# Mutating a helical minibinder against a Roadblock/LAMTOR2 domain

The target was a Roadblock/LAMTOR2 domain-containing protein from Actinoalloteichus.

Target sequence: MTASCAAAVSVHTATGGSFTLVLVANRSAGSVSLACRGRGFASFASREAGLLLRTVTTERPSATTTFNVIDRARQTGQLRVTVLGPRAIMQVAVGNLVLQRFIVPDRATLATATARVVDHLAEARSA

Starting binder sequence: SKELKELKAAKNELSEDYETMKFMKKRGEKGEEGNEASESFMKSMAKFLKALRKAIIELIKELQ

Predicted structure:
Amino acid sequence: MTASCAAAVSVHTATGGSFTLVLVANRSAGSVSLACRGRGFASFASREAGLLLRTVTTERPSATTTFNVIDRARQTGQLRVTVLGPRAIMQVAVGNLVLQRFIVPDRATLATATARVVDHLAEARSA
Amino acid sequence: SKELKELKAAKNELSEDYETMKFMKKRGEKGEEGNEASESFMKSMAKFLKALRKAIIELIKELQ
């Protein structure tokens, strides 16, 4: 199975617009990329994808995790994921500049998407 | 070299944008998000071709 793996999550912006967040596993790079409205904006390694999965599957009513990502200008940024009950808030920033901020109304869908891409990357490493 | 690092990065971006566009097409995504995915792919292709040209030029210089 050499096909790449992609998964979609419905998200909202702070201004109320709905759009599709796409996670793409890139076996060649060993990473997951995030695309908002069809445009890639950040990527992170499989280790960070595992942290994301653990965060969004937490049994706690709230939790926050922050980890490094790389933007499309090859700059290091931060992805902050805050779980609030059934929702998650995701924010990507480089320095003081927020690149993306959105709400995942159903964090279970993000958990499913993240698990899929993590599993896909794990299969490549075992080959 | 710097040119090879840039080429690898551009190739990864192109691959990711291609997969995003393909995935959204298979999902039947219509309208603006589908158009944006196609536009991003085209921009990533242009960026990749530019990086490839630079890498080829540097290779030619090394052969001199």

All structures and effects below came from computational prediction, and none was confirmed by experiment.

## The target's strands and flanking arginines

The first mutant, Met24Tyr, came out behind the starting design in the prediction. On binder helix 1, Met24 had rested against Val22 in a target strand. Tyrosine kept that contact and reached target Gly38, but binder Phe23 and Arg27 lost touch with target Ala7 and Ala8, respectively. The rigid ring may have displaced its neighbours, although contacts were also gained farther along the helix. The starting design remained the current lead.

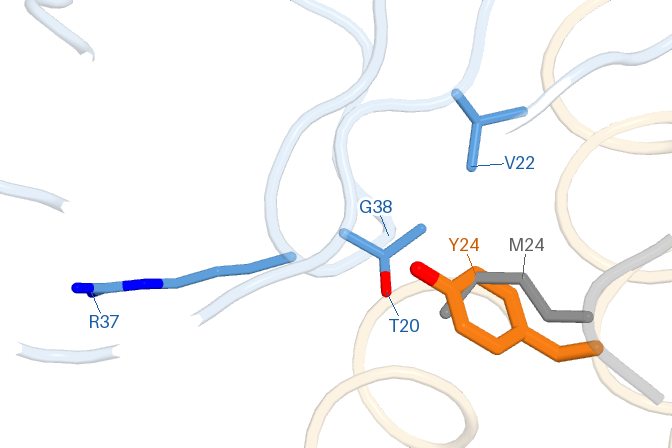
Met24Tyr beside target Thr20, Val22, Arg37 and Gly38, with the old side chain in gray, the new one in orange and target residues in blue. These views use one predicted model apiece and draw its polar contacts as dashes; the text counts only contacts that most of the models share.

Glu6Asp/Glu13His/Glu33Val had a strongly negative predicted effect. Binder Glu6 had only grazed target Arg74, and Glu13 had lain against target Arg72. Glu33, on helix 2, had hydrogen-bonded to both the backbone and side chain of target Thr20. A valine side chain cannot make those bonds, a plausible cost, but the mutant could not be placed reliably and the three changes were not separated.

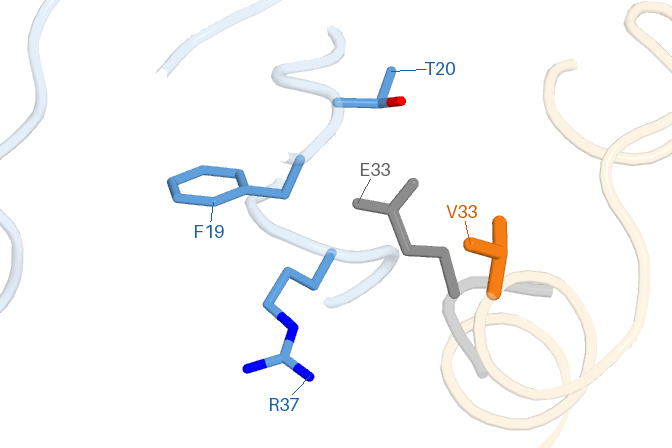
Glu33Val laid onto the earlier design's pose, near target Phe19, Thr20 and Arg37.

Glu16Arg fell far behind in the prediction. The helix 1 glutamate had formed a hydrogen bond with target Asn26 and a salt bridge with target Arg72. No dependable arrangement emerged for the mutant, but a longer, positive side chain would probably have replaced attraction to that arginine with repulsion.

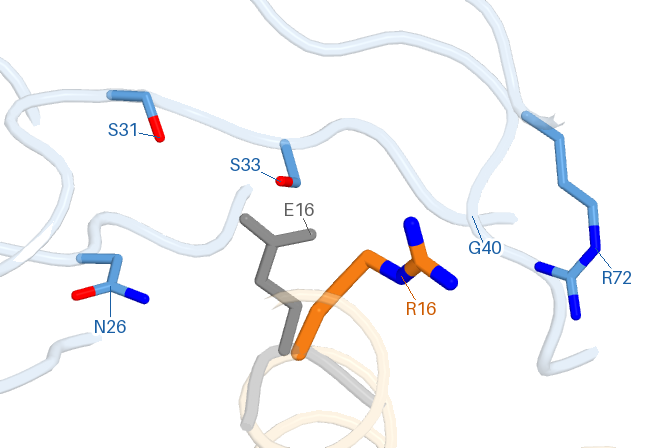
Glu16Arg among target Asn26, Ser33 and Arg72.

For Asn12Tyr/Glu19Leu/Phe23Val, the predicted effect was negative. On helix 1, Asn12 had sat at the rim of the interface, Glu19 had hydrogen-bonded to target Ser4, and Phe23 had covered target Ala6, Ala7, Ala8 and Val22. The mutant's placement was uncertain. Leucine lacks the hydrogen-bonding group, and valine may have been too short to cover a patch of such small nonpolar residues.

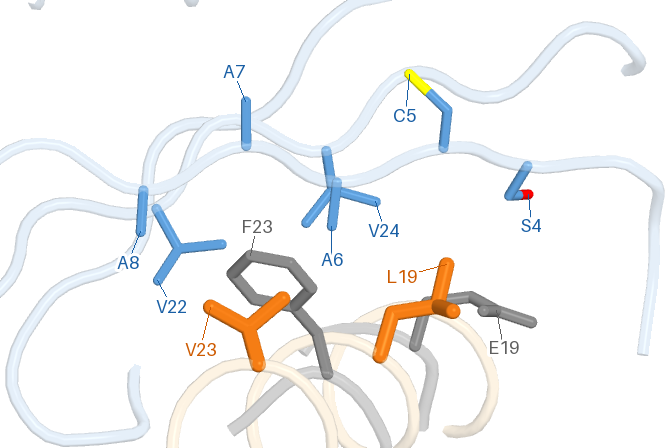
Phe23Val and Glu19Leu with target Ser4, Ala6, Ala7, Ala8 and Val22.

On helix 2, Glu32Leu/Glu36Arg/Ser40Ile came out far behind in the prediction. Binder Glu32 had brushed target Arg37, Glu36 had formed a salt bridge with it, and Ser40 had touched target Arg39. Removing two negative charges and adding a positive one probably suited this basic patch poorly, though there was no trustworthy pose in which to check.

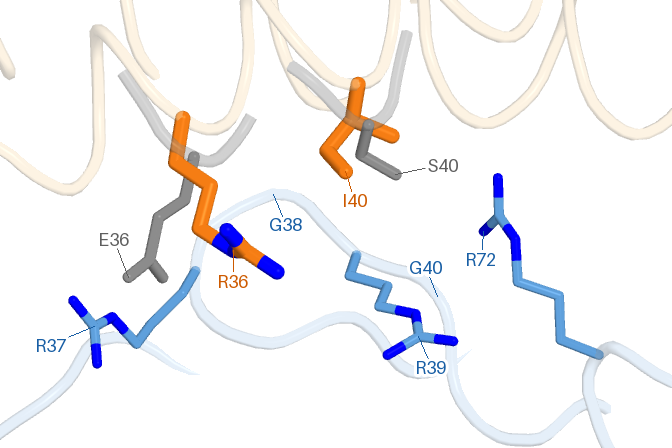
Ser40Ile and Glu36Arg near target Arg37, Gly38 and Arg39.

Asn12Thr alone had a large negative effect in the prediction. The binder's asparagine had made only glancing contact with target Asn26, Ser28 and Ala29, yet the mutant had no well-defined position on the target. Threonine branches close to the backbone and is generally a poor helix former, but the contacts did not explain a loss of this size.

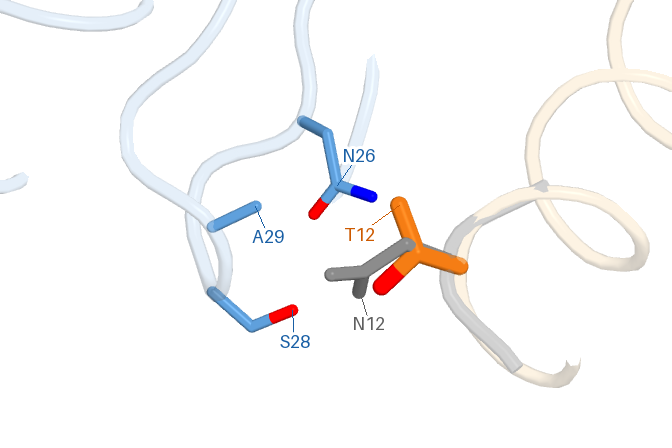
Asn12Thr beside target Asn26, Ser28 and Ala29.

The prediction put Met24Trp far behind the current lead. Where the binder's flexible methionine had met target Val22, tryptophan gave no reliable complex. Together with the tyrosine mutant, this suggested limited room for a rigid ring, with the larger ring being harder to accommodate.

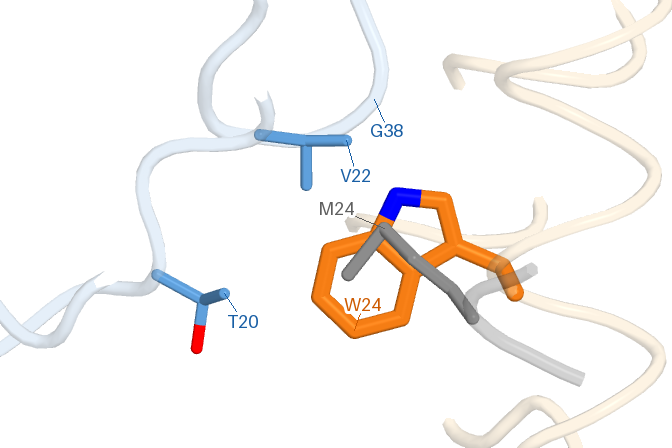
Met24Trp near target Thr20, Val22 and Gly38.

Glu36Met was about level with the current lead in the prediction and was not kept. Methionine gave up the salt bridge to target Arg37 but lay against both that residue and target Arg39, while binder Glu19 lost its hydrogen bond to target Ser4. Arginine has a nonpolar stem as well as a charged tip, so packing may have compensated for the lost charge pair.

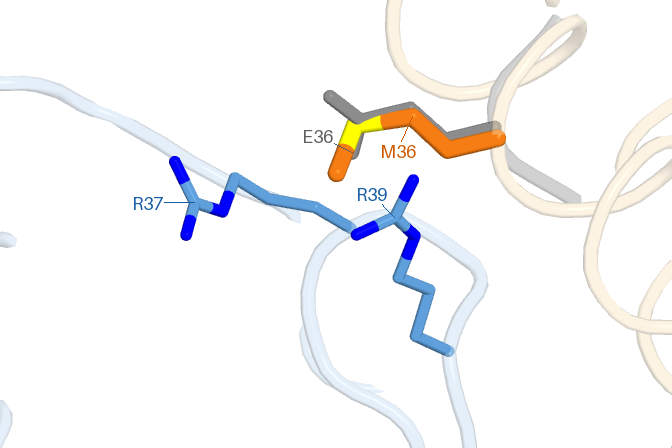
Glu36Met with target Arg37 and Arg39.

## The contact face of helix 1

Glu13Trp/Glu16Tyr/Thr20Phe had a strongly negative predicted effect. Both binder glutamates had contacted target Arg72, and binder Thr20 had fitted against target Val22 and Gly38. The three aromatic residues removed negative charge and added considerable bulk along one helical face. Either change could have mattered, and the uncertain pose did not distinguish between them.

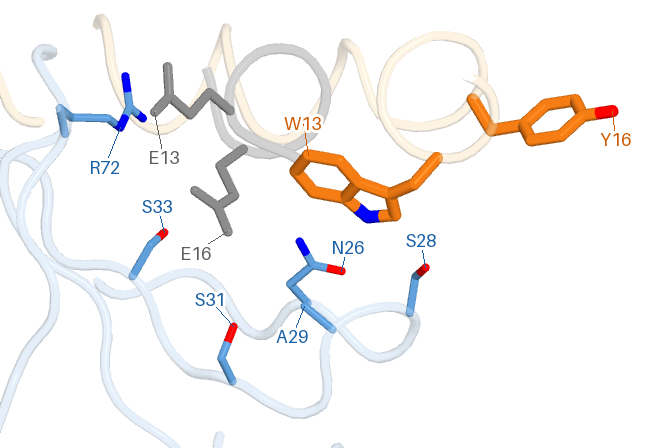
Glu13Trp and Glu16Tyr laid onto the earlier design's pose, near target Asn26, Ser33 and Arg72.

Glu19Ala/Arg27Glu/Glu33Asp came out behind in the prediction. Alanine removed the group that had bonded to target Ser4, and glutamate reversed the charge of a residue that had leaned on target Ala8. Aspartate, one carbon shorter than glutamate, may have struggled to reach target Thr20. With no settled pose, these remained possible explanations only.

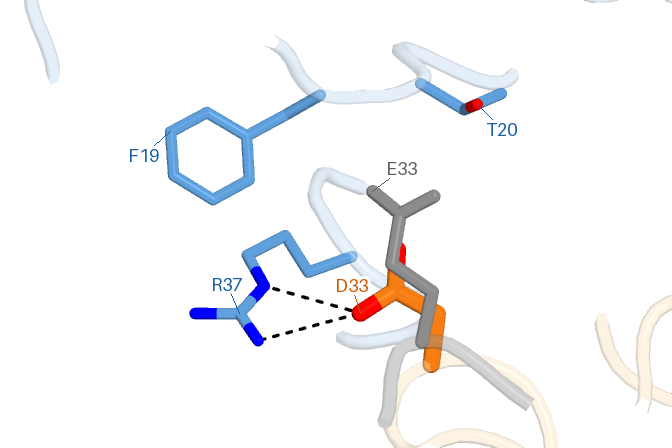
Glu33Asp beside target Phe19, Thr20 and Arg37.

Taken alone, Arg27Glu had a large negative predicted effect. Binder Arg27 had touched target Ala8 without forming a salt bridge to the target, and the mutant could not be positioned with confidence. The arginine's length or its charge within the binder may have mattered. The contacts did not explain why this mutation fared worse alone than in the preceding combination.

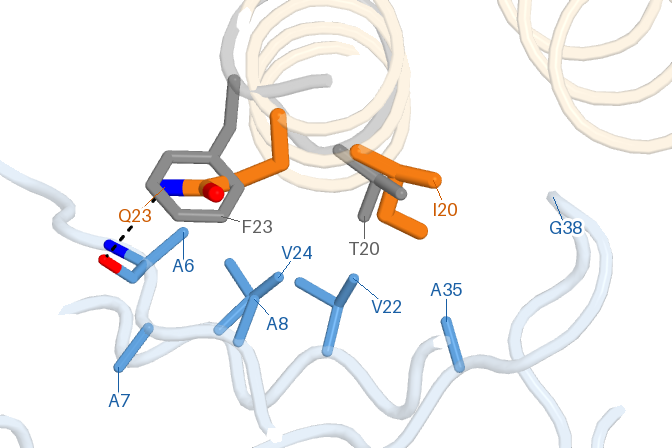
Arg27Glu next to target Ala8.

Glu16Asp came out ahead in the prediction and became the current lead. Aspartate kept the hydrogen bond to target Asn26 and the contact with target Ser33, but gave up the salt bridge to target Arg72. Elsewhere, binder Ala9 met target Arg74, and binder Glu36 gained a salt bridge with target Arg39. The shorter acid may have let the helices settle more favorably. The original salt bridge was evidently dispensable, so its loss alone was unlikely to explain Glu16Arg.

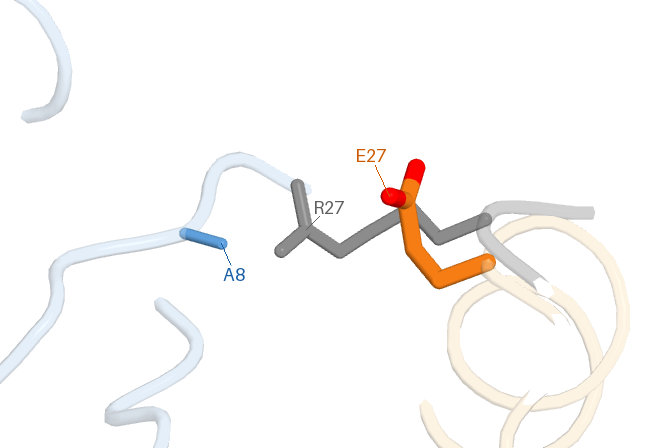

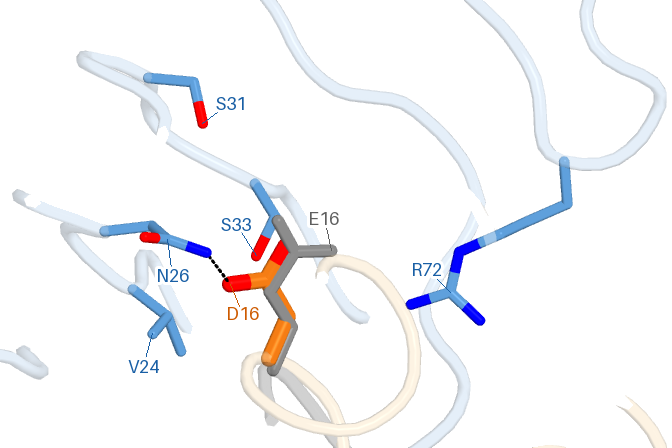

Glu16Asp among target Asn26, Ser33 and Arg72.

Added to this lead, Thr20Tyr had a strongly negative predicted effect. The binder's threonine had touched target Val22 and Gly38. Tyrosine also reached target Ala35 and Arg39 and hydrogen-bonded to the Gly38 backbone. However, binder Phe23 lost target Ala7, Met24 lost target Val22, and Glu33 lost its bond to the backbone of target Thr20. The ring appeared to act as a wedge, gaining contacts at its neighbours' expense.

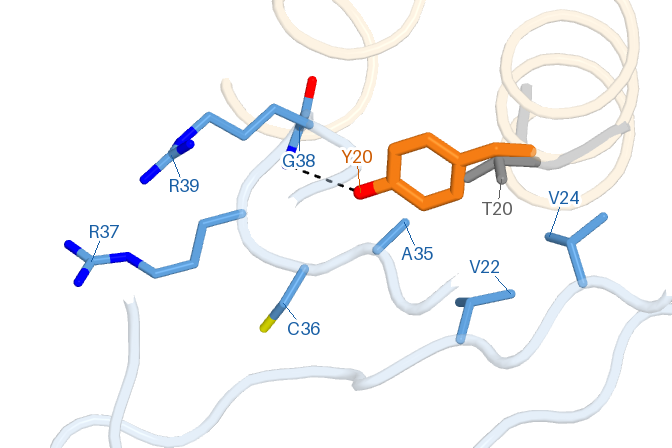
Binder Thr20Tyr with target Val22, Ala35, Gly38 and Arg39.

## The alanine patch and helix 2

The predicted effect of Phe23Tyr/Glu36Asn/Phe41Tyr was positive, and all three mutations joined Asp16 in the current lead. Binder Tyr23 preserved the ring's contacts with target Ala6, Ala7, Ala8 and Val22 and added a hydrogen bond to the Ala8 backbone. Binder Asn36 exchanged the salt bridge with target Arg39 for hydrogen bonds to that residue and the backbone of target Arg37. Binder position 41 had no consistent target contact before or after, while binder Glu6 gained a salt bridge with target Arg74. The new backbone bonds offered a plausible explanation, but no single mutation could be credited.

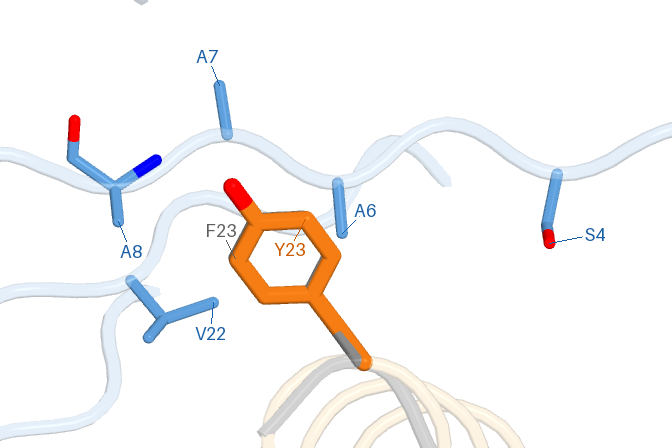
Phe23Tyr beside target Ala6, Ala7, Ala8 and Val22.

Glu33Tyr landed far behind the new lead in the prediction. Tyrosine still touched target Phe19 and Arg37, but the hydrogen bonds to target Thr20 disappeared, and binder Thr20 lost contact with target Val22. A new salt bridge between binder Glu13 and target Arg72 did not make up the difference. This isolated change suggested that the glutamate's hydrogen bonds helped anchor helix 2.

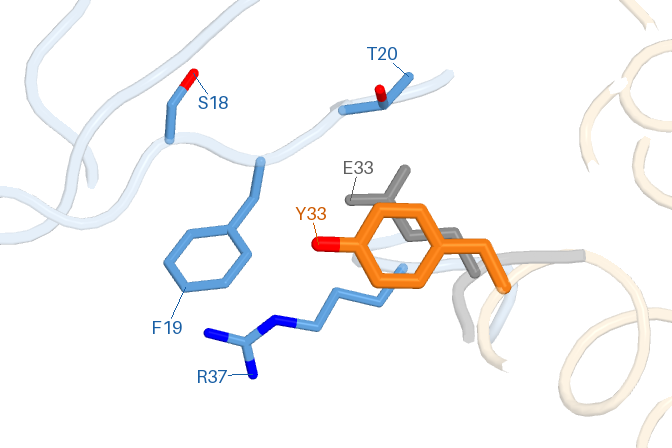
Glu33Tyr near target Ser18, Phe19, Thr20 and Arg37.

Met24Tyr, repeated on the current lead, made little difference to the prediction and was not retained. Methionine had by now contacted target Thr20 as well as Val22, whereas tyrosine touched target Val22 and Gly38. Binder Tyr23 lost its contact with target Ala7 and its bond to the Ala8 backbone. The ring again disturbed its neighbour, but its cost apparently depended on the surrounding sequence.

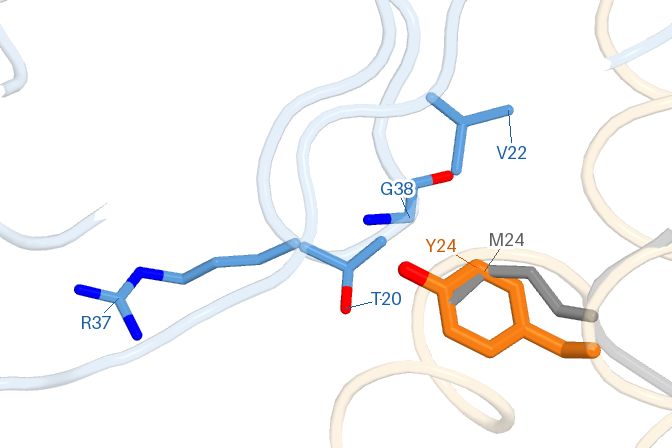
Met24Tyr with target Thr20, Val22, Arg37 and Gly38.

For Arg27Tyr/Glu32Asp/Glu33Gln, the predicted effect was strongly negative. In the lead, binder Arg27 had rested on target Ala8, Glu32 had formed a salt bridge with target Arg37, and Glu33 had bonded to target Thr20. The mutant gave no credible pose. Shortening one acid and neutralizing the other may have undermined this polar cluster, although replacing Arg27 could also have contributed.

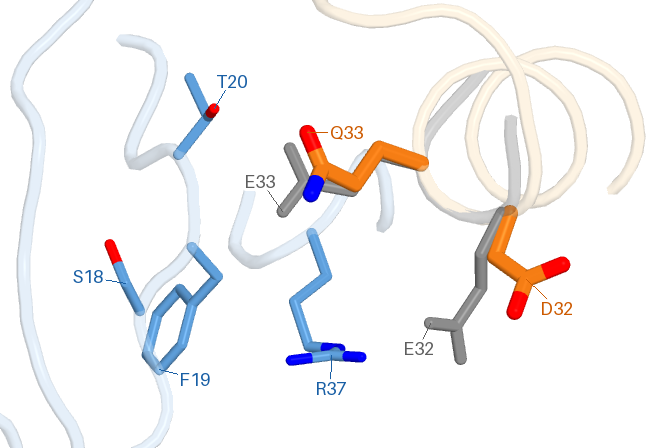
Glu33Gln and Glu32Asp laid onto the earlier design's pose, near target Phe19, Thr20 and Arg37.

Glu58Gln was essentially neutral in the prediction and was not carried forward. Neither side chain at this helix 2 position made lasting contact with the target. Binder Lys47 no longer lay close to the similarly charged target Arg74, but that brought no evident benefit.

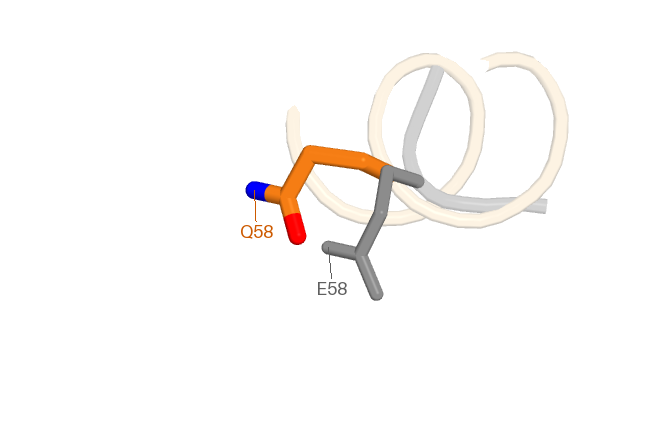
Glu58Gln, with no target residue close enough to be drawn.

## The interface as a whole

The best design was Glu16Asp/Phe23Tyr/Glu36Asn/Phe41Tyr. It came out far ahead of the starting design in the prediction, with a confidently modelled interface.

Final binder sequence: SKELKELKAAKNELSDDYETMKYMKKRGEKGEEGNNASESYMKSMAKFLKALRKAIIELIKELQ

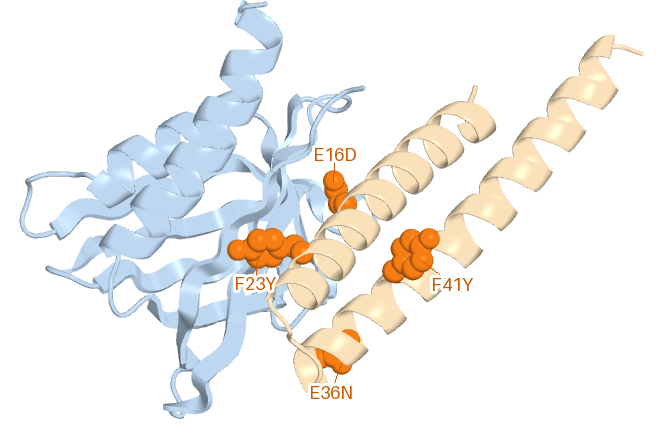
The final complex, with the target in pale blue, the binder in pale orange and side chains that differ from the start as orange spheres.

On binder helix 1, the predictions favored an aromatic ring at position 23 over the target's alanine patch and Val22, and a short acid at position 16 beside target Asn26. They also favored keeping the binder's compact Thr20, flexible Met24, Asn12 and Arg27, although the contacts said little about why the last two mattered.

On helix 2, they favored glutamate at position 33, hydrogen-bonded to target Thr20. Position 36 did not need a charge, and the best design used asparagine there to bond to the target's backbone at Arg37 and to Arg39. Around these contacts, binder Glu6, Asp17 and Glu32 paired with target Arg74, Arg72 and Arg37, respectively.

The changes to avoid were large rings at binder position 20, tryptophan at 24, charge reversal at 16 or 27, and replacement of Glu33. Overall, the predictions favored modest changes in side-chain size that preserved neighbouring contacts and kept or added hydrogen bonds to the target's backbone.